# Tuning an antibody Fv against a DUF302 domain-containing protein

The target was a DUF302 domain-containing protein, possibly a single domain of a longer chain. Its site was mostly helical, with two loop residues, and mixed acidic side chains with aromatic ones.

Target sequence: MEALDLLKRFDDLIKSIEIIEYNEEERVSKLKIRVLLFDNSILWVREVKIREKLIAYSYYWLRSNGKIIIGWDNAPHHREISTFPHHKHVGKNIEPSHETNLEDVLEFIHSFYFE

Starting Fv: VH: EVQLVESGGGLVQPGGSLRLSCAASGFTVYLYSMNWVRQAPGKGLEWVGEIRSRKKGSTTHYAESVKGRFTISRDDSKNSLYLQMNSLKTEDTAVYYCARIPRRVYPGLPKRILQSPWGQGTTVTVSS VL: DIVMTQTPLSLSVTPGQPASISCKSSQSLLYDDGNSRLNWVLQKPGQSPQRLIYEASNRDSGVPDRFSGSGSGTDFTLKISRVEAEDVGVYYCMQVYSLITFGQGTKLEIK

Folding the sequences together gives this model.
Amino acid sequence: MEALDLLKRFDDLIKSIEIIEYNEEERVSKLKIRVLLFDNSILWVREVKIREKLIAYSYYWLRSNGKIIIGWDNAPHHREISTFPHHKHVGKNIEPSHETNLEDVLEFIHSFYFE
Amino acid sequence: EVQLVESGGGLVQPGGSLRLSCAASGFTVYLYSMNWVRQAPGKGLEWVGEIRSRKKGSTTHYAESVKGRFTISRDDSKNSLYLQMNSLKTEDTAVYYCARIPRRVYPGLPKRILQSPWGQGTTVTVSS
Amino acid sequence: DIVMTQTPLSLSVTPGQPASISCKSSQSLLYDDGNSRLNWVLQKPGQSPQRLIYEASNRDSGVPDRFSGSGSGTDFTLKISRVEAEDVGVYYCMQVYSLITFGQGTKLEIK
Repeated sequence: MEALDLLKRFDDLIKSIEIIEYNEEERVSKLKIRVLLFDNSILWVREVKIREKLIAYSYYWLRSNGKIIIGWDNAPHHREISTFPHHKHVGKNIEPSHETNLEDVLEFIHSFYFE
Repeated sequence: EVQLVESGGGLVQPGGSLRLSCAASGFTVYLYSMNWVRQAPGKGLEWVGEIRSRKKGSTTHYAESVKGRFTISRDDSKNSLYLQMNSLKTEDTAVYYCARIPRRVYPGLPKRILQSPWGQGTTVTVSS
Repeated sequence: DIVMTQTPLSLSVTPGQPASISCKSSQSLLYDDGNSRLNWVLQKPGQSPQRLIYEASNRDSGVPDRFSGSGSGTDFTLKISRVEAEDVGVYYCMQVYSLITFGQGTKLEIK
């Protein structure tokens, strides 16, 4: 599973990984993972792939109290955004975001702690 | 567990070229700034240059003594760092180290990330 | 460029006695988080350099507590409370505030 291999690369930042959902039928895979970081912040990882192509994603980095630090997703609810359907949530705001993946998100979080 | 190993040193004539390699294990090189440091025989440590993390654009910086002659690069697929040395001079004779040198310590960072590994060094001799 | 100046450049110490090494930078190394971007590095004979102290006063893992770092801004000190034979080598201060530069090094010998 590609997501777990990526997470291992960042295991220095990770306290624990909990797989909430993993289903694979007829070349469709659905994945939901809760990642606890060393500072007790949480990264929620949700991916849907069809024939190994990432079709839907949701990566939400939360404070320990559940408030959003940054959330990246491609849910088609924000047609006004120039990068539709791709966007990010920064606190309460919706902002443009190019298509992203789990590796990009993990690098962002890693860079935040190293600046 | 976290390790850096340099290779590619040797004897070269003035004006020649040489490429040094640094293989990393136990951590992912492109997530960190990486450095080359050298030490001439009987002399102190001298910083040569850096390559920043991929997220920081993999930008490079060099000491004035090597700027324009040396190029640092990284191959993410091989988890390796390189130093291309051109127009070599006798004063470039040194042991060359690759190193991960953290600049900032964020509170609560795991020890593995906090580590500052140096390789064992590879010797470059520039002589006619 | 930030110039790092070490004193003394050579130190000969009787075992069990203290040692002190001074390091001065040409500009402040103090960051907005209240920490100074100053490391101490030891190179033992025939070995690669290794970090002893980071952010002026924090000992690396495995460094004996007889080593202590102090100072802030432009003036820094490394102290060894009781020198042992294994402490011989060359000690460098290293700024990591803007790029990286080293002091000249201080050679510690046992007399």

Numbering runs sequentially along each chain. In the starting model, the heavy chain made the contacts. CDR-H1 lay against target Arg9, Phe10, Glu107 and His110, CDR-H2 stretched from target Glu103 to Glu115, and CDR-H3 reached target Asp12, Phe38, Tyr113 and Phe114. Nothing was measured in a lab: every structure and every effect came from computer prediction.

## Step 1. Heavy p.Leu31Pro/p.Tyr106Asp

Modeling suggested that, upon p.Leu31Pro/p.Tyr106Asp, the binder lost much of its affinity. Heavy Leu31 had rested against target Phe10, Glu107 and His110, and heavy Tyr106 against target Phe38 and Tyr113. The variant could not be placed reliably. Disturbing two nonpolar contacts was probably too much, though their costs could not be separated.

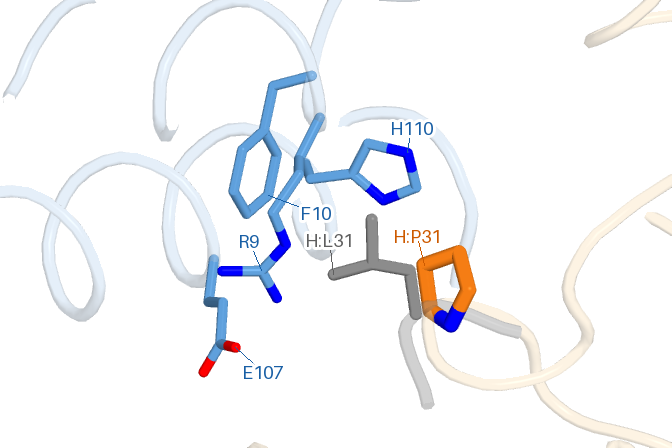
Heavy p.Leu31Pro, with the old side chain in gray, the new one in orange, and target Arg9, Phe10, Glu107 and His110 in blue. Here and below, any dashes link polar atoms that lie close in one sampled model; a bond that most other predictions lack is treated as absent in the text.

## Step 2. Heavy p.Tyr30Thr/p.Arg112Tyr

The computed verdict on p.Tyr30Thr/p.Arg112Tyr was strongly detrimental. Heavy Tyr30 had hydrogen-bonded to target Arg9 and Glu103, while heavy Arg112 had formed salt bridges with target Asp11 and Asp12. No dependable complex emerged. Threonine lacks tyrosine's reach and tyrosine lacks arginine's charge, so either loss could have mattered.

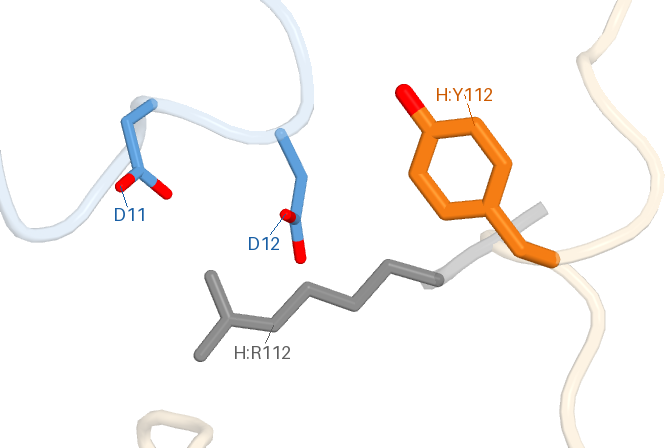
Heavy p.Arg112Tyr, superposed on the earlier design's pose, beside target Asp11 and Asp12.

## Step 3. Heavy p.Arg104Leu/p.Ile113Val

What p.Arg104Leu/p.Ile113Val produced was tighter predicted binding. In CDR-H3, heavy Leu104 still touched target Glu115, without the arginine's salt bridge. Heavy Val113 kept target Asp12 and Phe114 but no longer reached Leu13.

In CDR-H1, heavy Thr28 gained a hydrogen bond to the backbone of target Arg9, and heavy Tyr32 one to target Asp12. The interface may have settled more favorably, even though heavy Arg54 came near the like-charged target Arg9. Neither replacement could be credited alone, and both were carried forward.

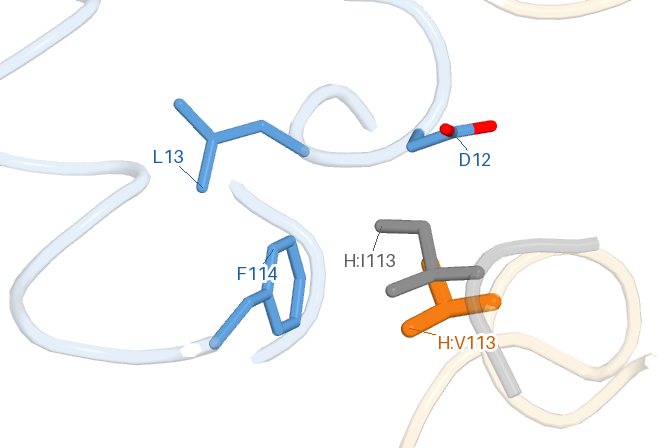
Heavy p.Ile113Val beside target Asp12, Leu13 and Phe114.

## Step 4. Heavy p.Leu109Thr

As far as modeled binding went, p.Leu109Thr was beneficial. Heavy Leu109 had touched target Phe38 and Phe114, whereas threonine touched only Phe114. Heavy Pro110 now also met that ring, and heavy Ser53 gained a backbone hydrogen bond to target Glu115. The smaller side chain perhaps let the loops seat more closely. This became the best design so far.

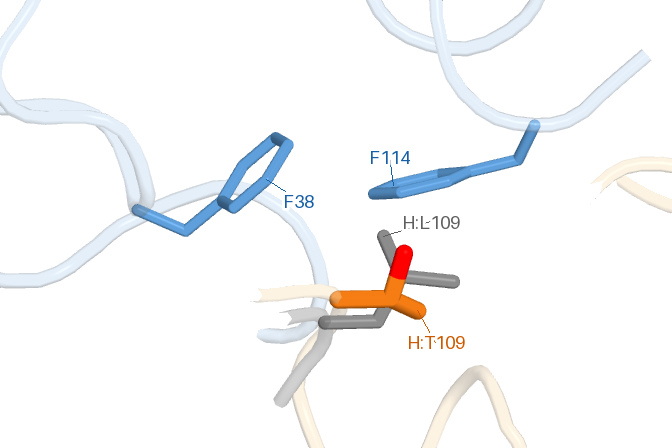
Heavy p.Leu109Thr with target Phe38 and Phe114.

## Step 5. Heavy p.Lys56Asp

The sequence containing p.Lys56Asp was predicted to bind more loosely. Heavy Lys56, in CDR-H2, had lain against target Glu115, and aspartate put a second negative charge there. Repulsion plausibly explained why heavy Ser53 lost its hydrogen bonds to that glutamate. New contacts from heavy Arg100 and Arg112 to target Asp12 did not compensate.

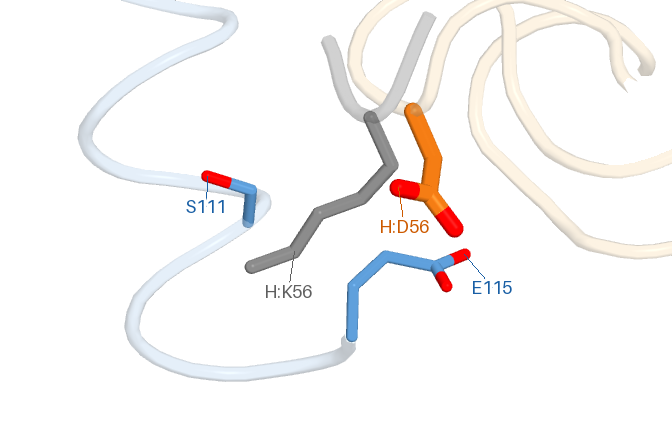
Heavy p.Lys56Asp near target Ser111 and Glu115.

## Step 6. Heavy p.Tyr30Arg/p.Ser33Thr

Modeling suggested that, with p.Tyr30Arg/p.Ser33Thr, the binder roughly retained its affinity. Heavy Arg30 formed salt bridges with target Glu103 and Glu107, but brought positive charge near target Arg9, formerly a hydrogen-bond partner. Heavy Thr33 hydrogen-bonded to target Glu115, which serine had only grazed, while heavy Tyr32 lost its bond to target Asp12. Gains and losses apparently cancelled, and the pair was not kept.

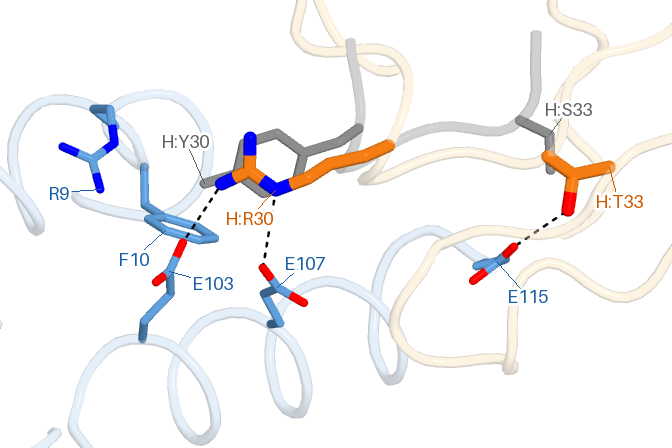
Heavy p.Tyr30Arg/p.Ser33Thr with target Arg9, Phe10, Glu103, Glu107 and Glu115.

## Step 7. Heavy p.Pro110Ile/p.Arg112Asn

The p.Pro110Ile/p.Arg112Asn variant was computed to be severely detrimental. Heavy Ile110 kept the proline's contact with target Phe38 but not Phe114, and heavy Asn112 offered nothing stable in place of the salt bridges to target Asp11 and Asp12. Heavy Ser53 also let go of target Glu115. Although heavy Arg100 picked up target Asp12 and heavy Leu114 met target Phe114, losing proline's rigidity, arginine's charge or both may have unsettled CDR-H3.

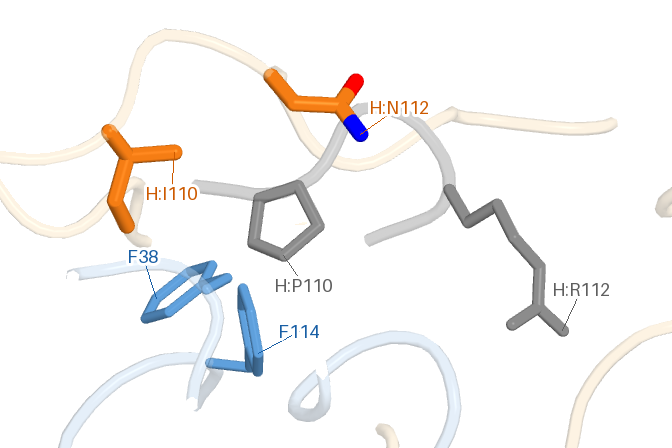
Heavy p.Pro110Ile/p.Arg112Asn near target Phe38 and Phe114, with the old binder superposed on the new pose.

## Step 8. Heavy p.Lys56Val

What p.Lys56Val produced in the model was weaker binding. Heavy Val56 lay against target Glu115 as lysine had, so the contacts did not explain the loss. Taken with the aspartate result, it suggested that positive charge near this glutamate was useful even without a salt bridge.

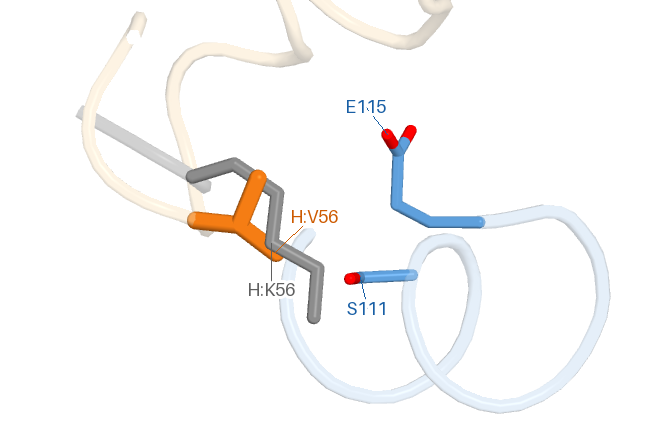
Heavy p.Lys56Val near target Ser111 and Glu115.

## Step 9. Heavy p.Leu31Phe

For predicted binding, p.Leu31Phe was highly detrimental. Heavy Leu31 had nestled among target Phe10, Glu107 and His110, but the variant found no convincing placement. Phenylalanine is also hydrophobic, so its larger, flatter shape was the likelier problem.

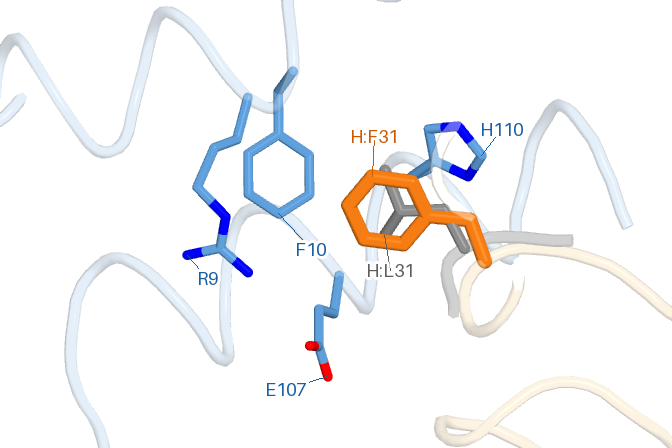
Heavy p.Leu31Phe with target Arg9, Phe10, Glu107 and His110.

## Step 10. Heavy p.Gly108Phe

The sequence containing p.Gly108Phe was expected to bind about as tightly as before. Heavy Gly108 had only brushed target Phe38, and the new CDR-H3 ring leaned on both that residue and target Tyr113. However, heavy Ser53 lost its backbone bond to target Glu115, and heavy Thr109 left target Phe114. The extra packing seemed to be paid for elsewhere, and glycine stayed.

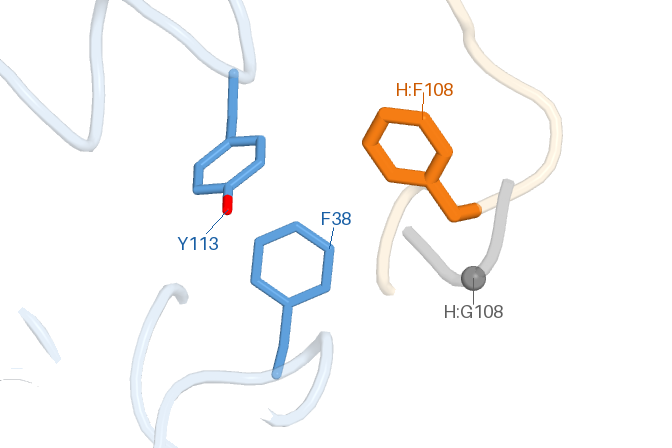
Heavy p.Gly108Phe beside target Phe38 and Tyr113.

## Step 11. Heavy p.Tyr30Gly/p.Tyr106Phe

Modeling suggested that, upon p.Tyr30Gly/p.Tyr106Phe, the binder lost affinity. Heavy Phe106 touched target Phe38, Phe112 and Tyr113, where tyrosine in the best design so far touched only the last. Heavy Gly30, however, gave up the hydrogen bonds to target Arg9 and Glu103, and heavy Arg54 lost its salt bridge to the same glutamate. The contacts pointed to the glycine, although it was never tested alone.

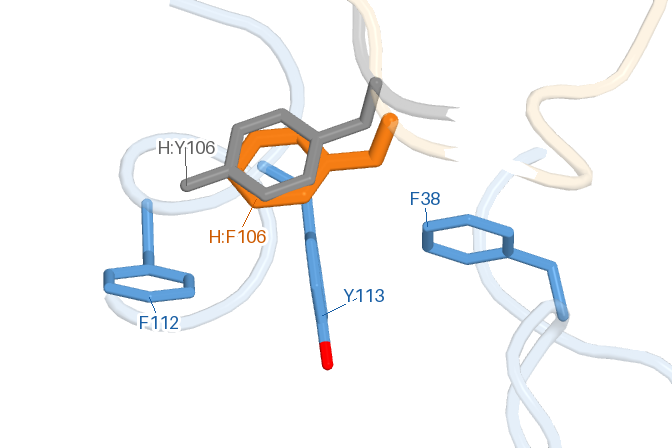
Heavy p.Tyr106Phe with target Phe38, Phe112 and Tyr113.

## Step 12. Heavy p.Leu31Tyr

The predicted verdict on p.Leu31Tyr was strongly detrimental. Heavy Tyr31 still met target Phe10 and Glu107, but exchanged leucine's packing against target His110 for a backbone hydrogen bond. Next door, heavy Tyr30 lost its bond to target Arg9, as might happen if an oversized ring displaced CDR-H1.

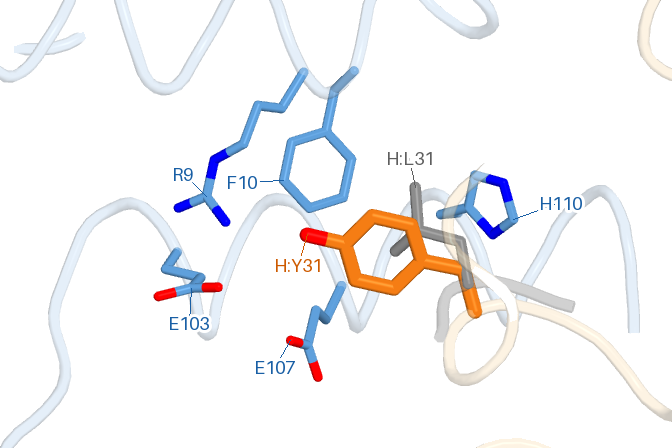
Heavy p.Leu31Tyr with target Arg9, Phe10, Glu103, Glu107 and His110.

## Step 13. Heavy p.Val113Arg

What p.Val113Arg produced was essentially unaltered computed binding. Heavy Arg113 kept valine's contacts with target Asp12 and Phe114, added Phe38, and hydrogen-bonded to the target backbone at Asp11, Asp12 and Ile14. Meanwhile, target Phe114 lost heavy Thr109 and Pro110 and gained heavy Tyr32. Arginine's aliphatic stem probably stood in for valine, with the rearrangement offsetting the new bonds. Valine was retained.

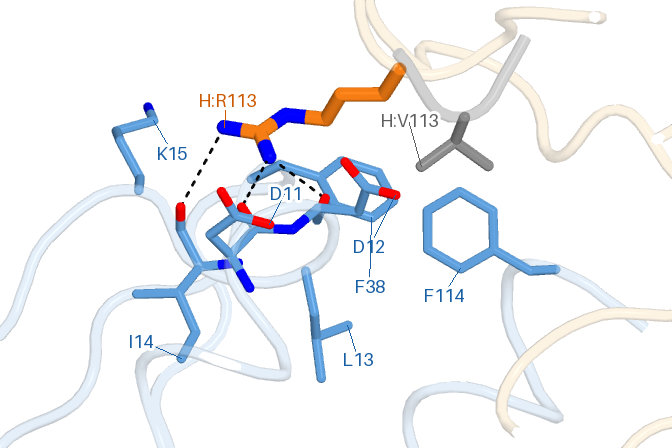
Heavy p.Val113Arg with target Asp11, Asp12, Ile14, Phe38 and Phe114.

## Step 14. Heavy p.Leu31His

As far as modeled binding went, p.Leu31His was very detrimental. No trustworthy arrangement replaced the packing of heavy Leu31 against target Phe10, Glu107 and His110. Histidine's ring is smaller than phenylalanine's, but it is flat and polar, and presumably could not mimic a branched hydrocarbon.

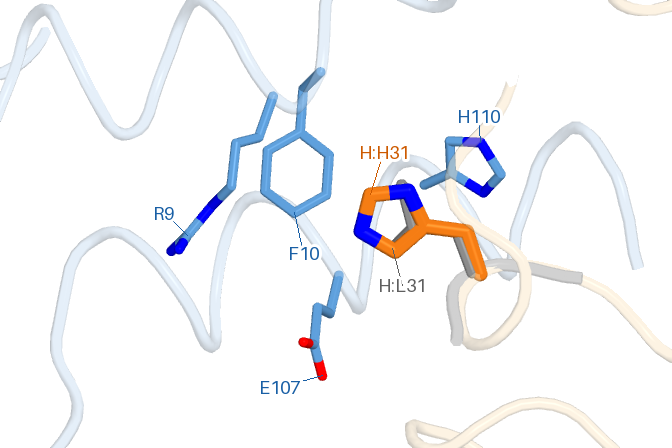
Heavy p.Leu31His with target Arg9, Phe10, Glu107 and His110.

## Step 15. Heavy p.Leu31Trp

The sequence containing p.Leu31Trp was predicted to bind far more loosely. The complex was too uncertain for its contacts to be read. The indole was probably too bulky for the space heavy Leu31 had filled, consistent with the other rings tried there.

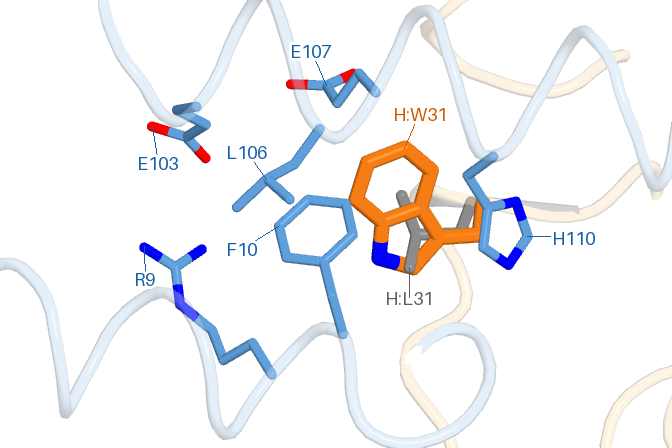
Heavy p.Leu31Trp, superposed on the earlier design's pose, near target Phe10, Leu106, Glu107 and His110.

## Step 16. Heavy p.Lys55Ala

Modeling suggested that, upon p.Lys55Ala, the binder gained affinity. Heavy Lys55, in CDR-H2, had lain across target Glu107, Phe108 and Ser111, and alanine touched only Glu107. Heavy Ser53 gained a hydrogen bond to target Ser111, although heavy Tyr32 lost its bonds to target Asp12 and His110, and heavy Lys56 moved off target Glu115.

The contacts alone hardly accounted for the gain. Perhaps holding a long, charged side chain against this helix had cost more than it returned. The replacement was carried forward.

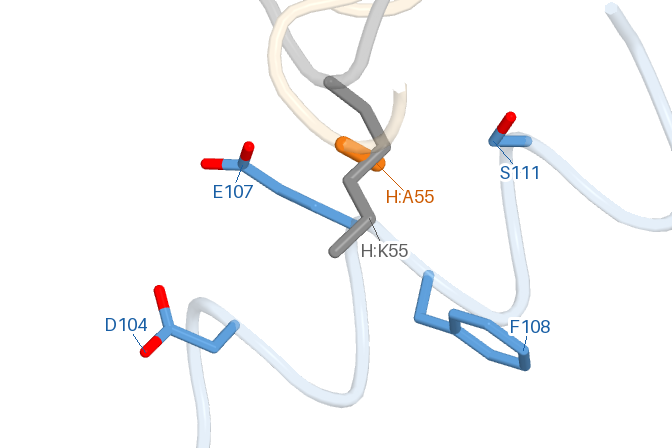
Heavy p.Lys55Ala with target Asp104, Glu107, Phe108 and Ser111.

## Step 17. Heavy p.Pro107Lys/p.Val113Ser

The computed verdict on p.Pro107Lys/p.Val113Ser was detrimental. Heavy Lys107, like the proline, only skimmed target Phe38. Heavy Ser113 kept target Phe114 but traded packing against target Asp12 for a hydrogen bond. Heavy Lys56 regained target Glu115, and heavy Pro110 regained target Phe38, so the contacts gave no clear cause. A floppier CDR-H3 or the loss of valine's nonpolar surface may have been responsible.

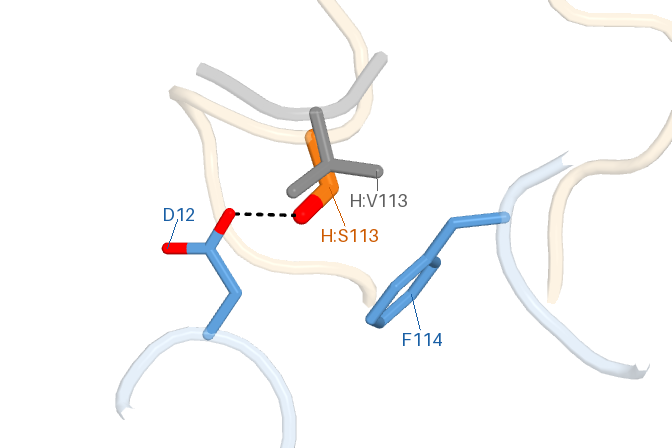
Heavy p.Val113Ser beside target Asp12 and Phe114.

## The final design

The best design overall came from step 16 and carried heavy p.Lys55Ala/p.Arg104Leu/p.Leu109Thr/p.Ile113Val. Its predicted binding was far better than that of the start, and its interface was modeled with confidence.

Final Fv: VH: EVQLVESGGGLVQPGGSLRLSCAASGFTVYLYSMNWVRQAPGKGLEWVGEIRSRAKGSTTHYAESVKGRFTISRDDSKNSLYLQMNSLKTEDTAVYYCARIPRLVYPGTPKRVLQSPWGQGTTVTVSS VL: DIVMTQTPLSLSVTPGQPASISCKSSQSLLYDDGNSRLNWVLQKPGQSPQRLIYEASNRDSGVPDRFSGSGSGTDFTLKISRVEAEDVGVYYCMQVYSLITFGQGTKLEIK

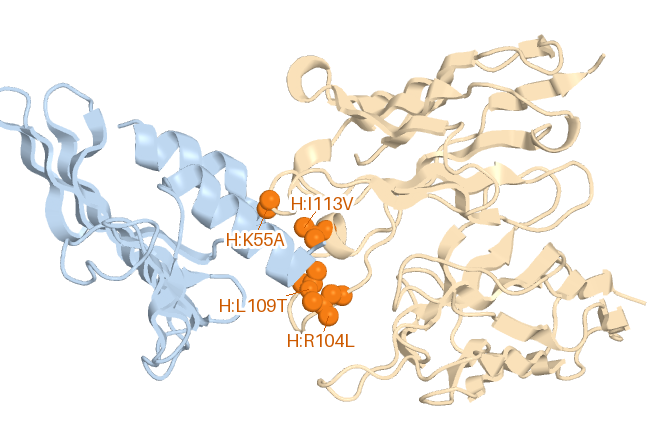
The whole final complex, with the target in pale blue, the binder in pale orange, and side chains that differ from the start as orange spheres.

## What this target wants from a binder

The predictions most clearly favored leucine at heavy 31, against target Phe10, Glu107 and His110. Beside it, they favored a long side chain with a polar tip at heavy 30, reaching toward target Arg9 and Glu103, though that evidence came only from paired replacements.

Along the acidic stretch, the favored design paired heavy Arg54 with target Glu103 and Glu107, and held target Glu115 with heavy Ser33, Arg52 and Ser53. The models preferred lysine at heavy 56 but alanine at heavy 55, so positive charge was not useful everywhere.

Over the aromatic patch, the favored design set a ring at heavy 106 against target Phe38, Phe112 and Tyr113. Heavy Tyr32 and the compact heavy Thr109, Pro110 and Val113 gathered around target Phe114, with arginine also tolerated at heavy 113.

The predictions argued against aromatic rings at heavy 31, against giving up the positive charge at heavy 56 and, less certainly, against disturbing heavy Pro110 or Arg112. Extra contacts did not reliably improve predicted binding, and every retained replacement made a side chain smaller.